Biochemist: How does a binder cover a helical surface where greasy side chains lie among charged ones? The target is from a Gloeothece heavy metal translocating P-type ATPase, and the binder is a nanobody.

Target sequence: MEYDVVHQVPGRVRYRIPQLAHDPELVENLQFLLGREEYVTEVRIKPFASSLVVSYQTESLSAEKVQTQLENLFKIADLVFPKEVQKKP

Starting nanobody: QVKLQESGGGLVQPGESLTLSCAVSVRDFERYVLGWYRQAPGKQREMVASIVTEGDPAYLDSVKGRFTVSRDNTKNTVKLQMNSLKPEDTAIYYCNAFRRPGGPFYDYWGQGTQVTVSS

Predicted complex (target, then binder):
């Protein structure tokens, strides 16, 4: 998965991720994985702009550590899942 | 009554190996993303390794080449082989299983197993 840091300030980082525009499963996986991280306070994705913005706590983690943690989560979010089977008992 | 039970943690010296195992009591185990996370005292929890049924595993960069994650879909287990252990690998290791069933994600965690690497 390709990504670039477009903008970063204390407590907020914007990534450009071209795959967001074409992979709705990636969007859902990122929302879920980032949302369960205690240091993350807000996640905003604009898929057609290829944009991910993450707001995070500044008290316990440096921007560099947050960036490392987020990039590890991108590896998980890009994993291929088996598609859900059609809803039929 | 979903249970994730980790085992295999312990105290070892640098350079030694450990194998962690996690028994996961879910239906449709093959549909879950399985993973190992770790948390050292005073630090944030971090992903160590993650594995799906089809596709390459993902690893934390600092463990790549030393750790290997594997799964056994017939025994509902996920394992982490940890070779060339270093003091920086000291942490509580947690098993995680999650899936997307077309609605809310299912997300289950074990209680953790301690790994201590000291000289």
């Amino acid at each position: 998965m390709e990504y670039d840091v477009v903008h970063q300030v204390p407590g907020r980082v914007r990534y450009r991720i071209p795959q967001l525009a074409h992979d709705p499963e990636l969007v859902e996986n990122l929302q879920f994985l980032l949302g369960r991280e205690e240091y993350v306070t807000e996640v905003r994705i604009k898929p057609f702009a290829s944009s991910l913005v993450v707001s995070y706590q500044t008290e316990s983690l440096s921007a560099e550590k947050v960036q490392t943690q987020l990039e590890n989560l991108f590896k998980i979010a890009d994993l291929v899942f088996p598609k859900e089977v059609q809803k039929k008992p | 009554q979903v249970k994730l039970q980790e085992s295999g943690g312990g105290l070892v010296q640098p350079g030694e190996s450990l194998t962690l195992s996690c028994a996961v009591s879910v239906r449709d185990f093959e549909r879950y993303v399985l993973g190992w996370y770790r948390q050292a005292p005073g630090k944030q929890r971090e992903m160590v390794a993650s594995i799906v049924t089809e596709g390459d595993p993902a690893y934390l960069d600092s463990v790549k080449g030393r750790f290997t994650v594997s799964r056994d879909n017939t025994k509902n287990t996920v394992k982490l082989q940890m070779n060339s252990l270093k003091p920086e690998d000291t942490a509580i290791y947690y098993c995680n299983a999650f899936r997307r069933p077309g609605g809310p994600f299912y997300d289950y965690w074990g209680q953790g197993t301690q790994v201590t690497v000291s000289s």

Structural biologist: It has to bury the hydrophobic groups while leaving the charges a partner or access to water. All structures and outcomes here are computed predictions, not assay measurements. Numbering is sequential along each chain, without an antibody scheme. Each step changes the nanobody and is compared with the working design, the best so far.

Biochemist: What do E30Q in CDR1 and Y59L in CDR2 do?

Structural biologist: Predicted affinity holds level, so neither is kept. Position 30 has no steady contact either way. Y59's backbone hydrogen bond to target K75 gives way to a light brush against target N72 and K75.

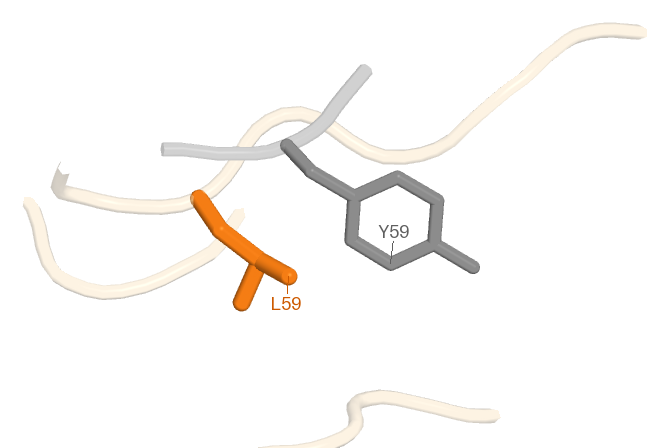
Y59L, with no target residue near enough to draw; close-ups show old side chains gray, new ones orange and target residues blue. These views use one predicted model apiece and draw its polar contacts as dashes; some don't hold up in repeat predictions, and the text doesn't count them.

Biochemist: And V52T in CDR2 with G102L in CDR3?

Structural biologist: Predicted affinity falls. V52 rests against target L79 and F81, contacts that the similarly sized but polar threonine loses. L102 only grazes target E84. Lost hydrophobic packing is a plausible cause, though the changes aren't separated.

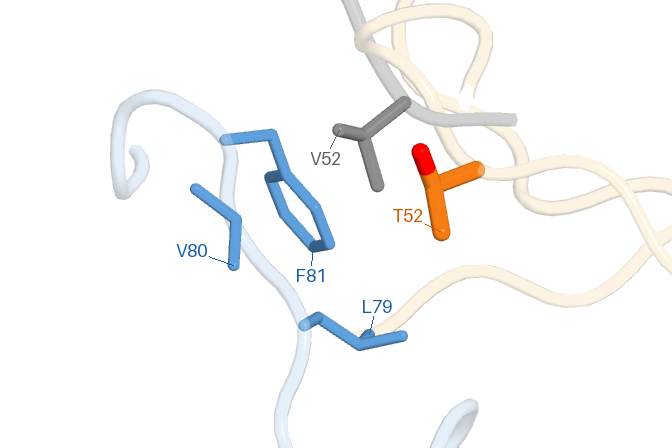
V52T beside target L79, V80 and F81.

Biochemist: What about F98D and F105L, both in CDR3?

Structural biologist: That pair is far inferior by the score. F98 lay against target F32, L33 and I76, and F105 against target E28 and F32. The variant can't be placed reliably, but burying a carboxylate in that greasy patch would probably be costly.

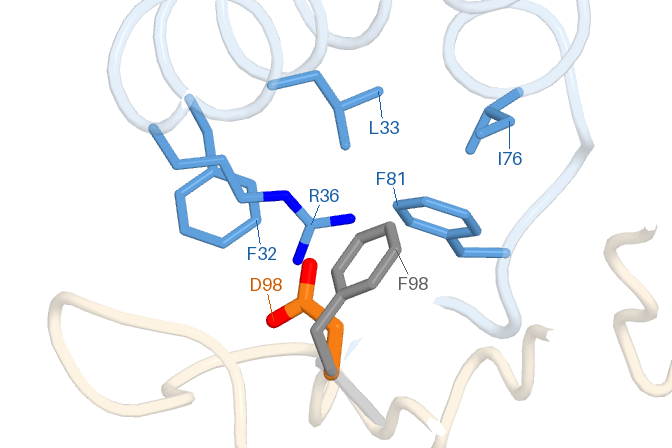
F98D overlaid on the earlier pose, near target F32, L33 and I76.

Biochemist: Suppose F98L comes with D107G, also in CDR3?

Structural biologist: Predicted affinity falls steeply, and the binding geometry is uncertain. Leucine stays hydrophobic but lacks the broad ring. Glycine removes the side chain that touched target F32 and formed a salt bridge with target R36. Either loss could matter.

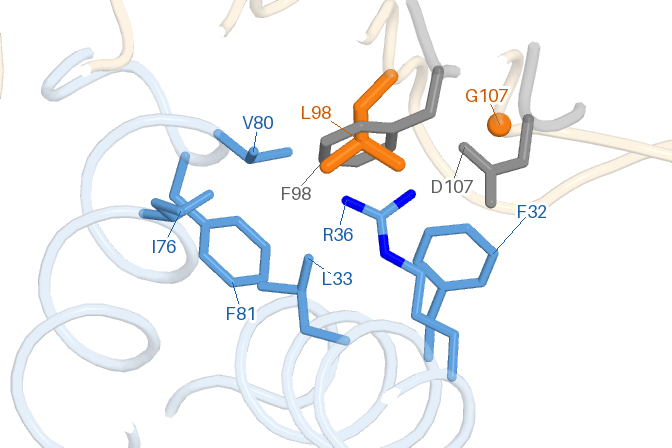
F98L and D107G with target F32, L33, R36 and I76.

Biochemist: How do V52W and E54R fare in CDR2?

Structural biologist: By the score, they're inferior. Tryptophan still meets target L79 and F81, while arginine loses only E54's glancing touch on target V80. The contacts don't explain the drop.

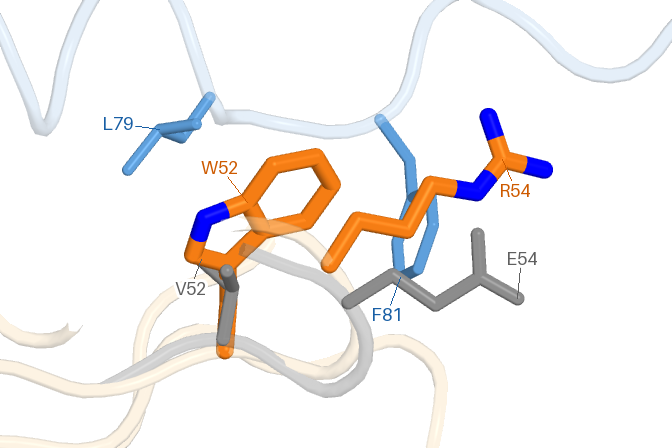
V52W and E54R near target L79 and F81, with the old binder overlaid on the new pose.

Biochemist: And F98R with F105L?

Structural biologist: There's a large fall in predicted affinity, with no dependable pose. A positive charge may suit the hydrophobic patch no better than a negative one, although F105L accompanies both.

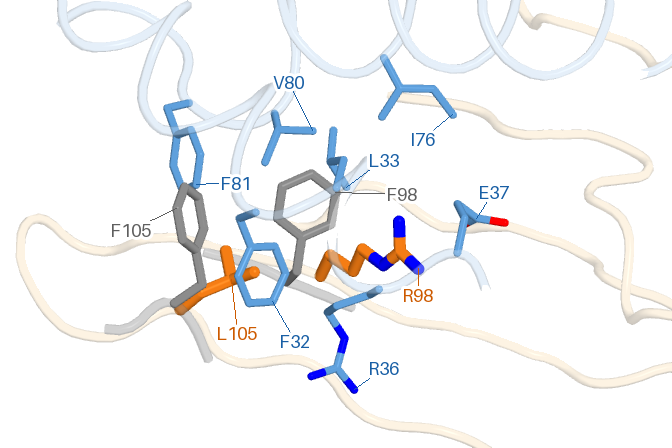
F98R and F105L among target F32, L33, R36 and I76.

Biochemist: What happens with S50K in CDR2 and G102D?

Structural biologist: Predicted affinity falls sharply. Little S50 sits against target I76, whereas G102 has no steady partner. A long, charged lysine may not fit there, but without a trustworthy pose that remains a guess.

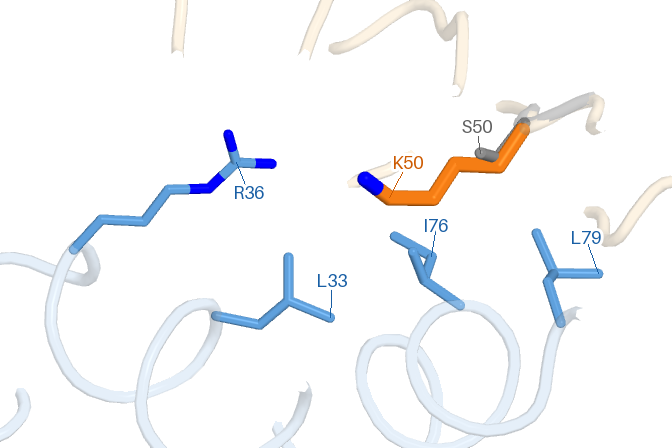
S50K overlaid on the earlier pose, near target L33, R36, I76 and L79.

Biochemist: Then V52F with G102H?

Structural biologist: It's about even by the score, so the working design stays. F52 keeps target L79 and trades target F81 for K75 and I76. There seems to be room for this ring, with no evident benefit.

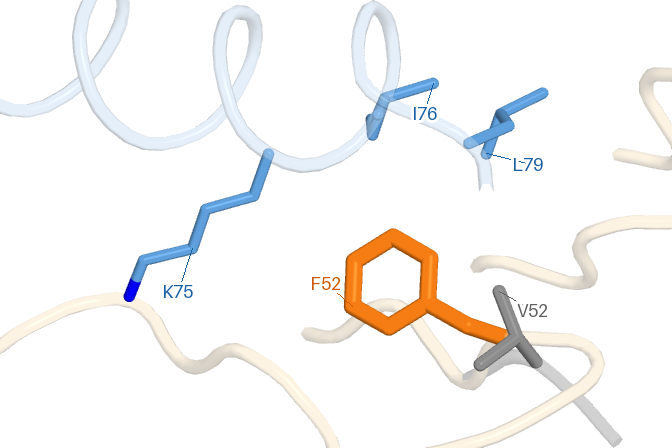
V52F by target K75, I76 and L79, with the old binder overlaid on the new pose.

Biochemist: What of R100L and G102N in CDR3?

Structural biologist: The variant is inferior by the score. R100 formed salt bridges with target E25 and E28. Leucine instead lies against target N29, F32 and L33, retaining F81, and the binder's N102 finds no partner. Grease may be a poor substitute for those charge pairs, though binder M47, F98 and F105 also lose some packing.

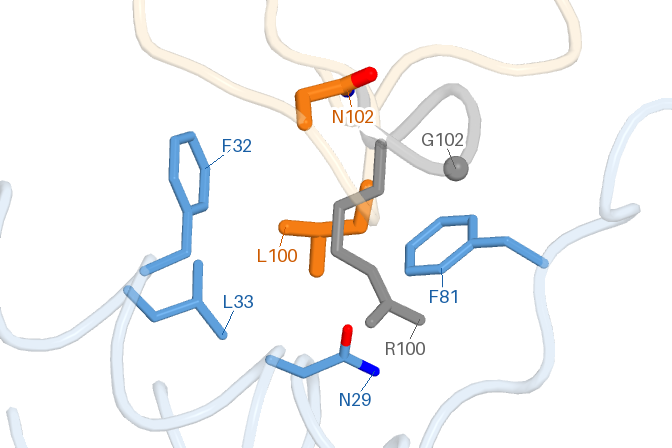
R100L and G102N near target N29, F32, L33 and F81, with the old binder overlaid on the new pose.

Biochemist: And P101I with F105Y, in the same loop?

Structural biologist: Predicted affinity is essentially unchanged. Tyrosine keeps target F32 and hydrogen-bonds to target N29, while position 101 loses a faint contact with target E84. New hydrogen bonds may merely repay the cost of displacing water.

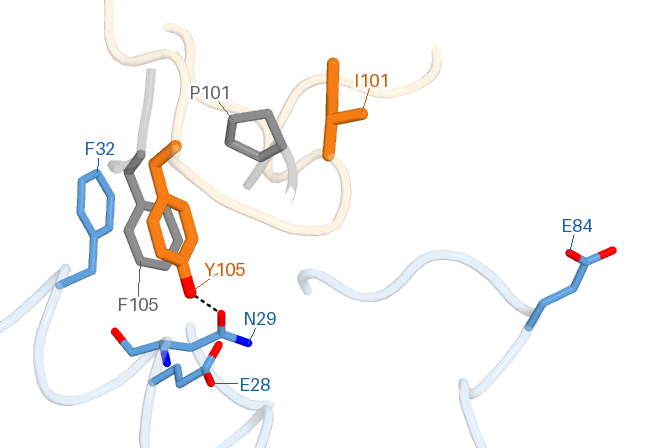
F105Y and P101I with target E28, N29, F32 and E84.

Biochemist: How about F105L with D107E?

Structural biologist: Here predicted affinity falls, and the new contacts are uncertain. Glutamate keeps the charge but adds a methylene, which could misalign the bridge to target R36. Losing the ring at 105 could also contribute.

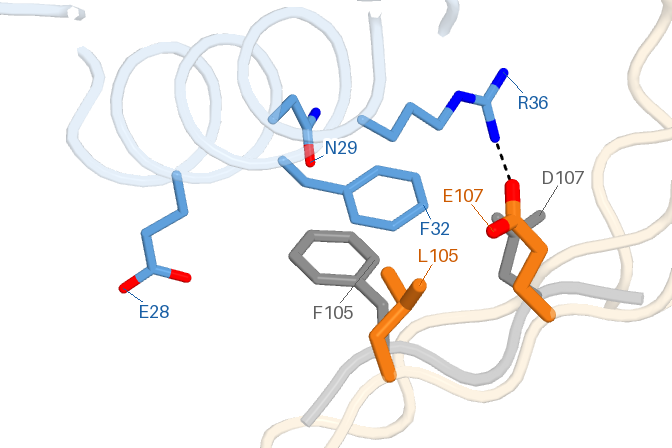
D107E and F105L beside target E28, N29, F32 and R36.

Biochemist: What do E54F and D107M give?

Structural biologist: A design far inferior by the score, with no reliable placement. E54 hardly engaged the target, so I suspect methionine's inability to pair with target R36, though this step doesn't isolate it.

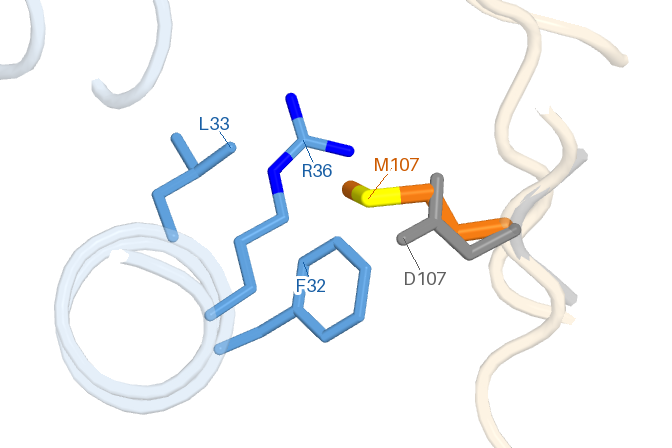
D107M overlaid on the earlier pose, near target F32, L33 and R36.

Biochemist: And R31I in CDR1 with Y59H?

Structural biologist: Predicted affinity stays about level. Position 31 swaps a hydrogen bond to the backbone of target K83 for packing against target P82. H59 loses the bond to target K75 and just skims N72. Both binder positions appear tolerant.

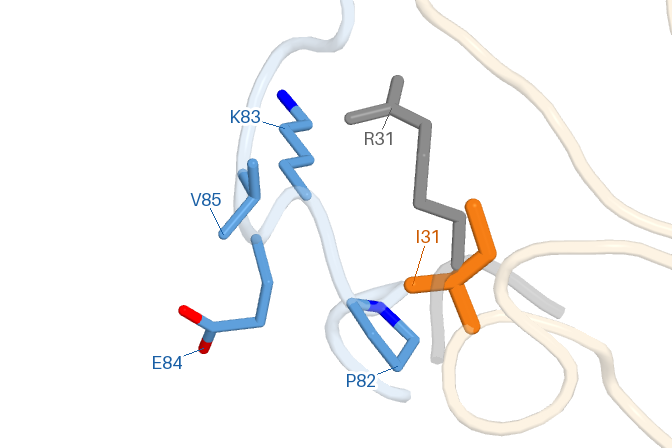
R31I alongside target P82, K83, E84 and V85.

Biochemist: What follows from F98E and F105I?

Structural biologist: Predicted affinity falls a long way, and no pose is convincing. Both rings that met target F32 are gone, and position 98 again offers a charge to a hydrophobic patch.

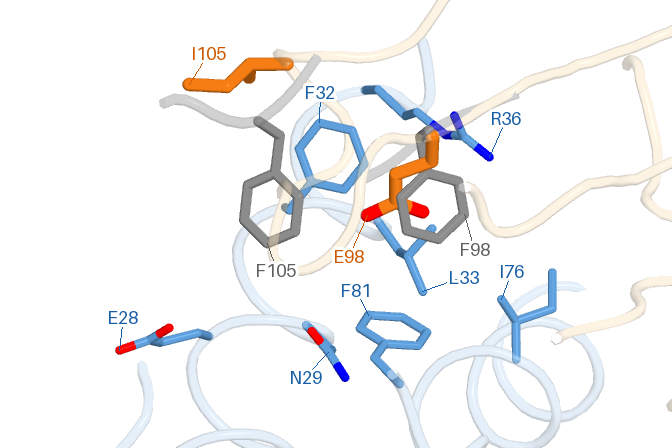
F105I and F98E overlaid on the earlier pose, near target E28, F32, L33 and I76.

Biochemist: And F105I with Y59S?

Structural biologist: That roughly ties with the working design, still the starting sequence. I105 retains target F32, and S59's backbone bonds to target N72. Since F105I is tolerated here, F98E probably drove the previous loss.

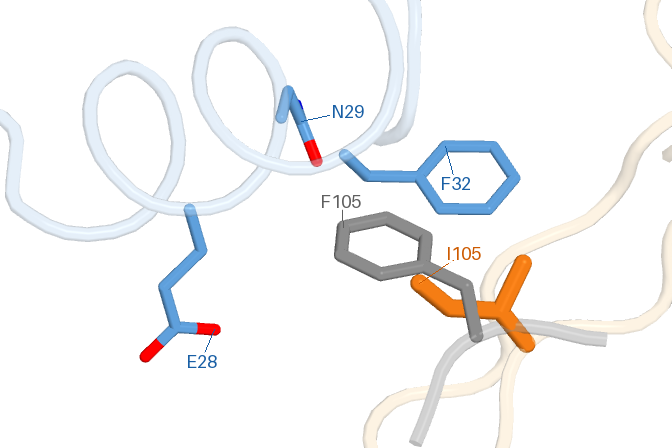
F105I beside target E28, N29 and F32.

Biochemist: What about T53H in CDR2 and P104R in CDR3?

Structural biologist: Predicted affinity rises greatly, and both enter the working design. Neither old residue had a steady contact. H53 now lies against target F81, while R104 has no steady partner. The framework also engages, with binder Y37 hydrogen-bonding to target E37, and binder Q44 and R45 reaching target E38, although binder F98 loses target I76. Ring-to-ring packing may help, but the credit belongs to the pair.

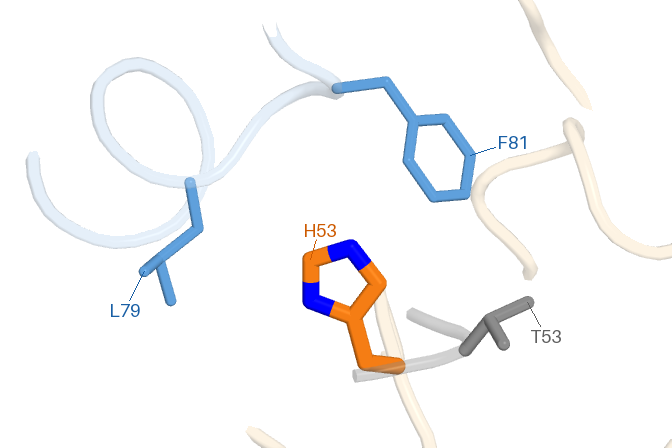
T53H near target L79 and F81, with the old binder overlaid on the new pose.

Biochemist: From there, D56V and A58V in CDR2?

Structural biologist: The result is superior by the score, and both are carried forward. D56 had no steady contact, whereas V56 meets target L79. A58 by now touches target N72 and I76, and valine adds K75. Together they plausibly bury more nonpolar surface, including the lysine's hydrocarbon stem.

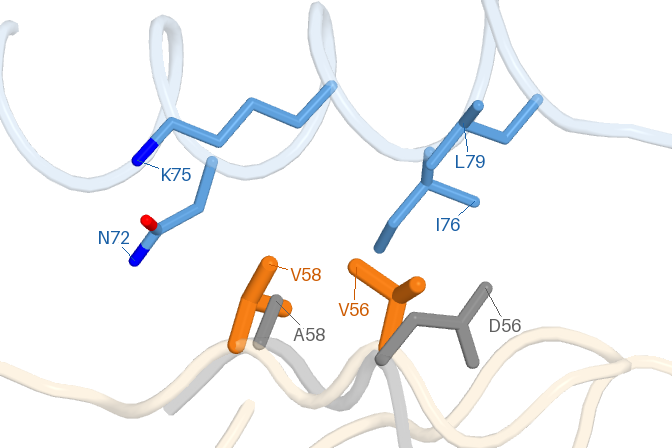
A58V and D56V with target N72, K75, I76 and L79.

Biochemist: And Y59R with D107R?

Structural biologist: Predicted affinity falls heavily, so neither is kept. Y59's backbone was bonded to target N72, and D107 was paired with target R36. The new geometry is unresolved, but arginine facing arginine should repel, and position 59 has tolerated other changes.

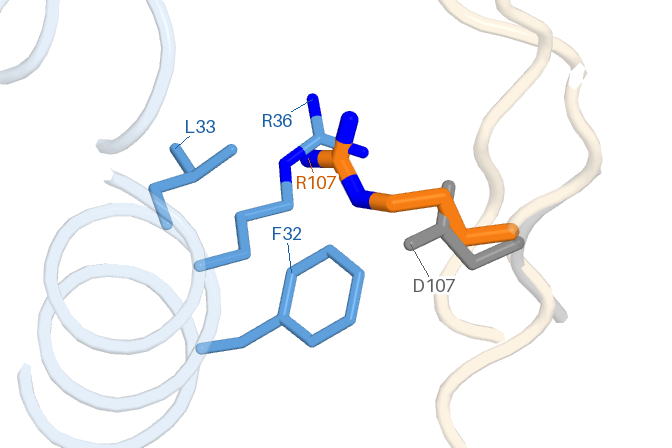
D107R overlaid on the earlier pose, near target F32, L33 and R36.

Biochemist: Which design comes out best overall?

Structural biologist: The one carrying T53H, D56V, A58V and P104R. It is far superior to the start by the score, and its interface is confidently predicted.

Final nanobody: QVKLQESGGGLVQPGESLTLSCAVSVRDFERYVLGWYRQAPGKQREMVASIVHEGVPVYLDSVKGRFTVSRDNTKNTVKLQMNSLKPEDTAIYYCNAFRRPGGRFYDYWGQGTQVTVSS

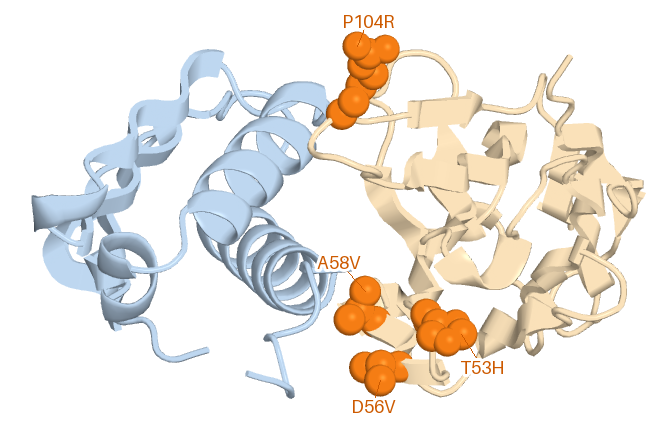
The final complex, with the target pale blue, the binder pale orange and side chains that differ from the start as orange spheres.

Biochemist: So what does this target want from a binder?

Structural biologist: The predictions favor hydrophobic packing bordered by matched charges. In CDR3, that means phenylalanine at 98 against target F32 and L33, arginine at 100 for target E25 and E28, and aspartate at 107 for target R36. Position 105 can cover target F32 with phenylalanine, tyrosine or isoleucine.

In CDR2, they favor a small residue at 50, valine or phenylalanine at 52, and valines at 56 and 58, over target I76 and L79. Histidine at 53, facing target F81, is favored together with arginine at 104. Binder framework residues Y37, Q44, R45 and M47 extend the interface.

They argue against charge at 98, lysine at 50, threonine or tryptophan at 52, and giving up the salt bridges at 100 or 107. Because the changes come in pairs, each single-position preference remains an inference.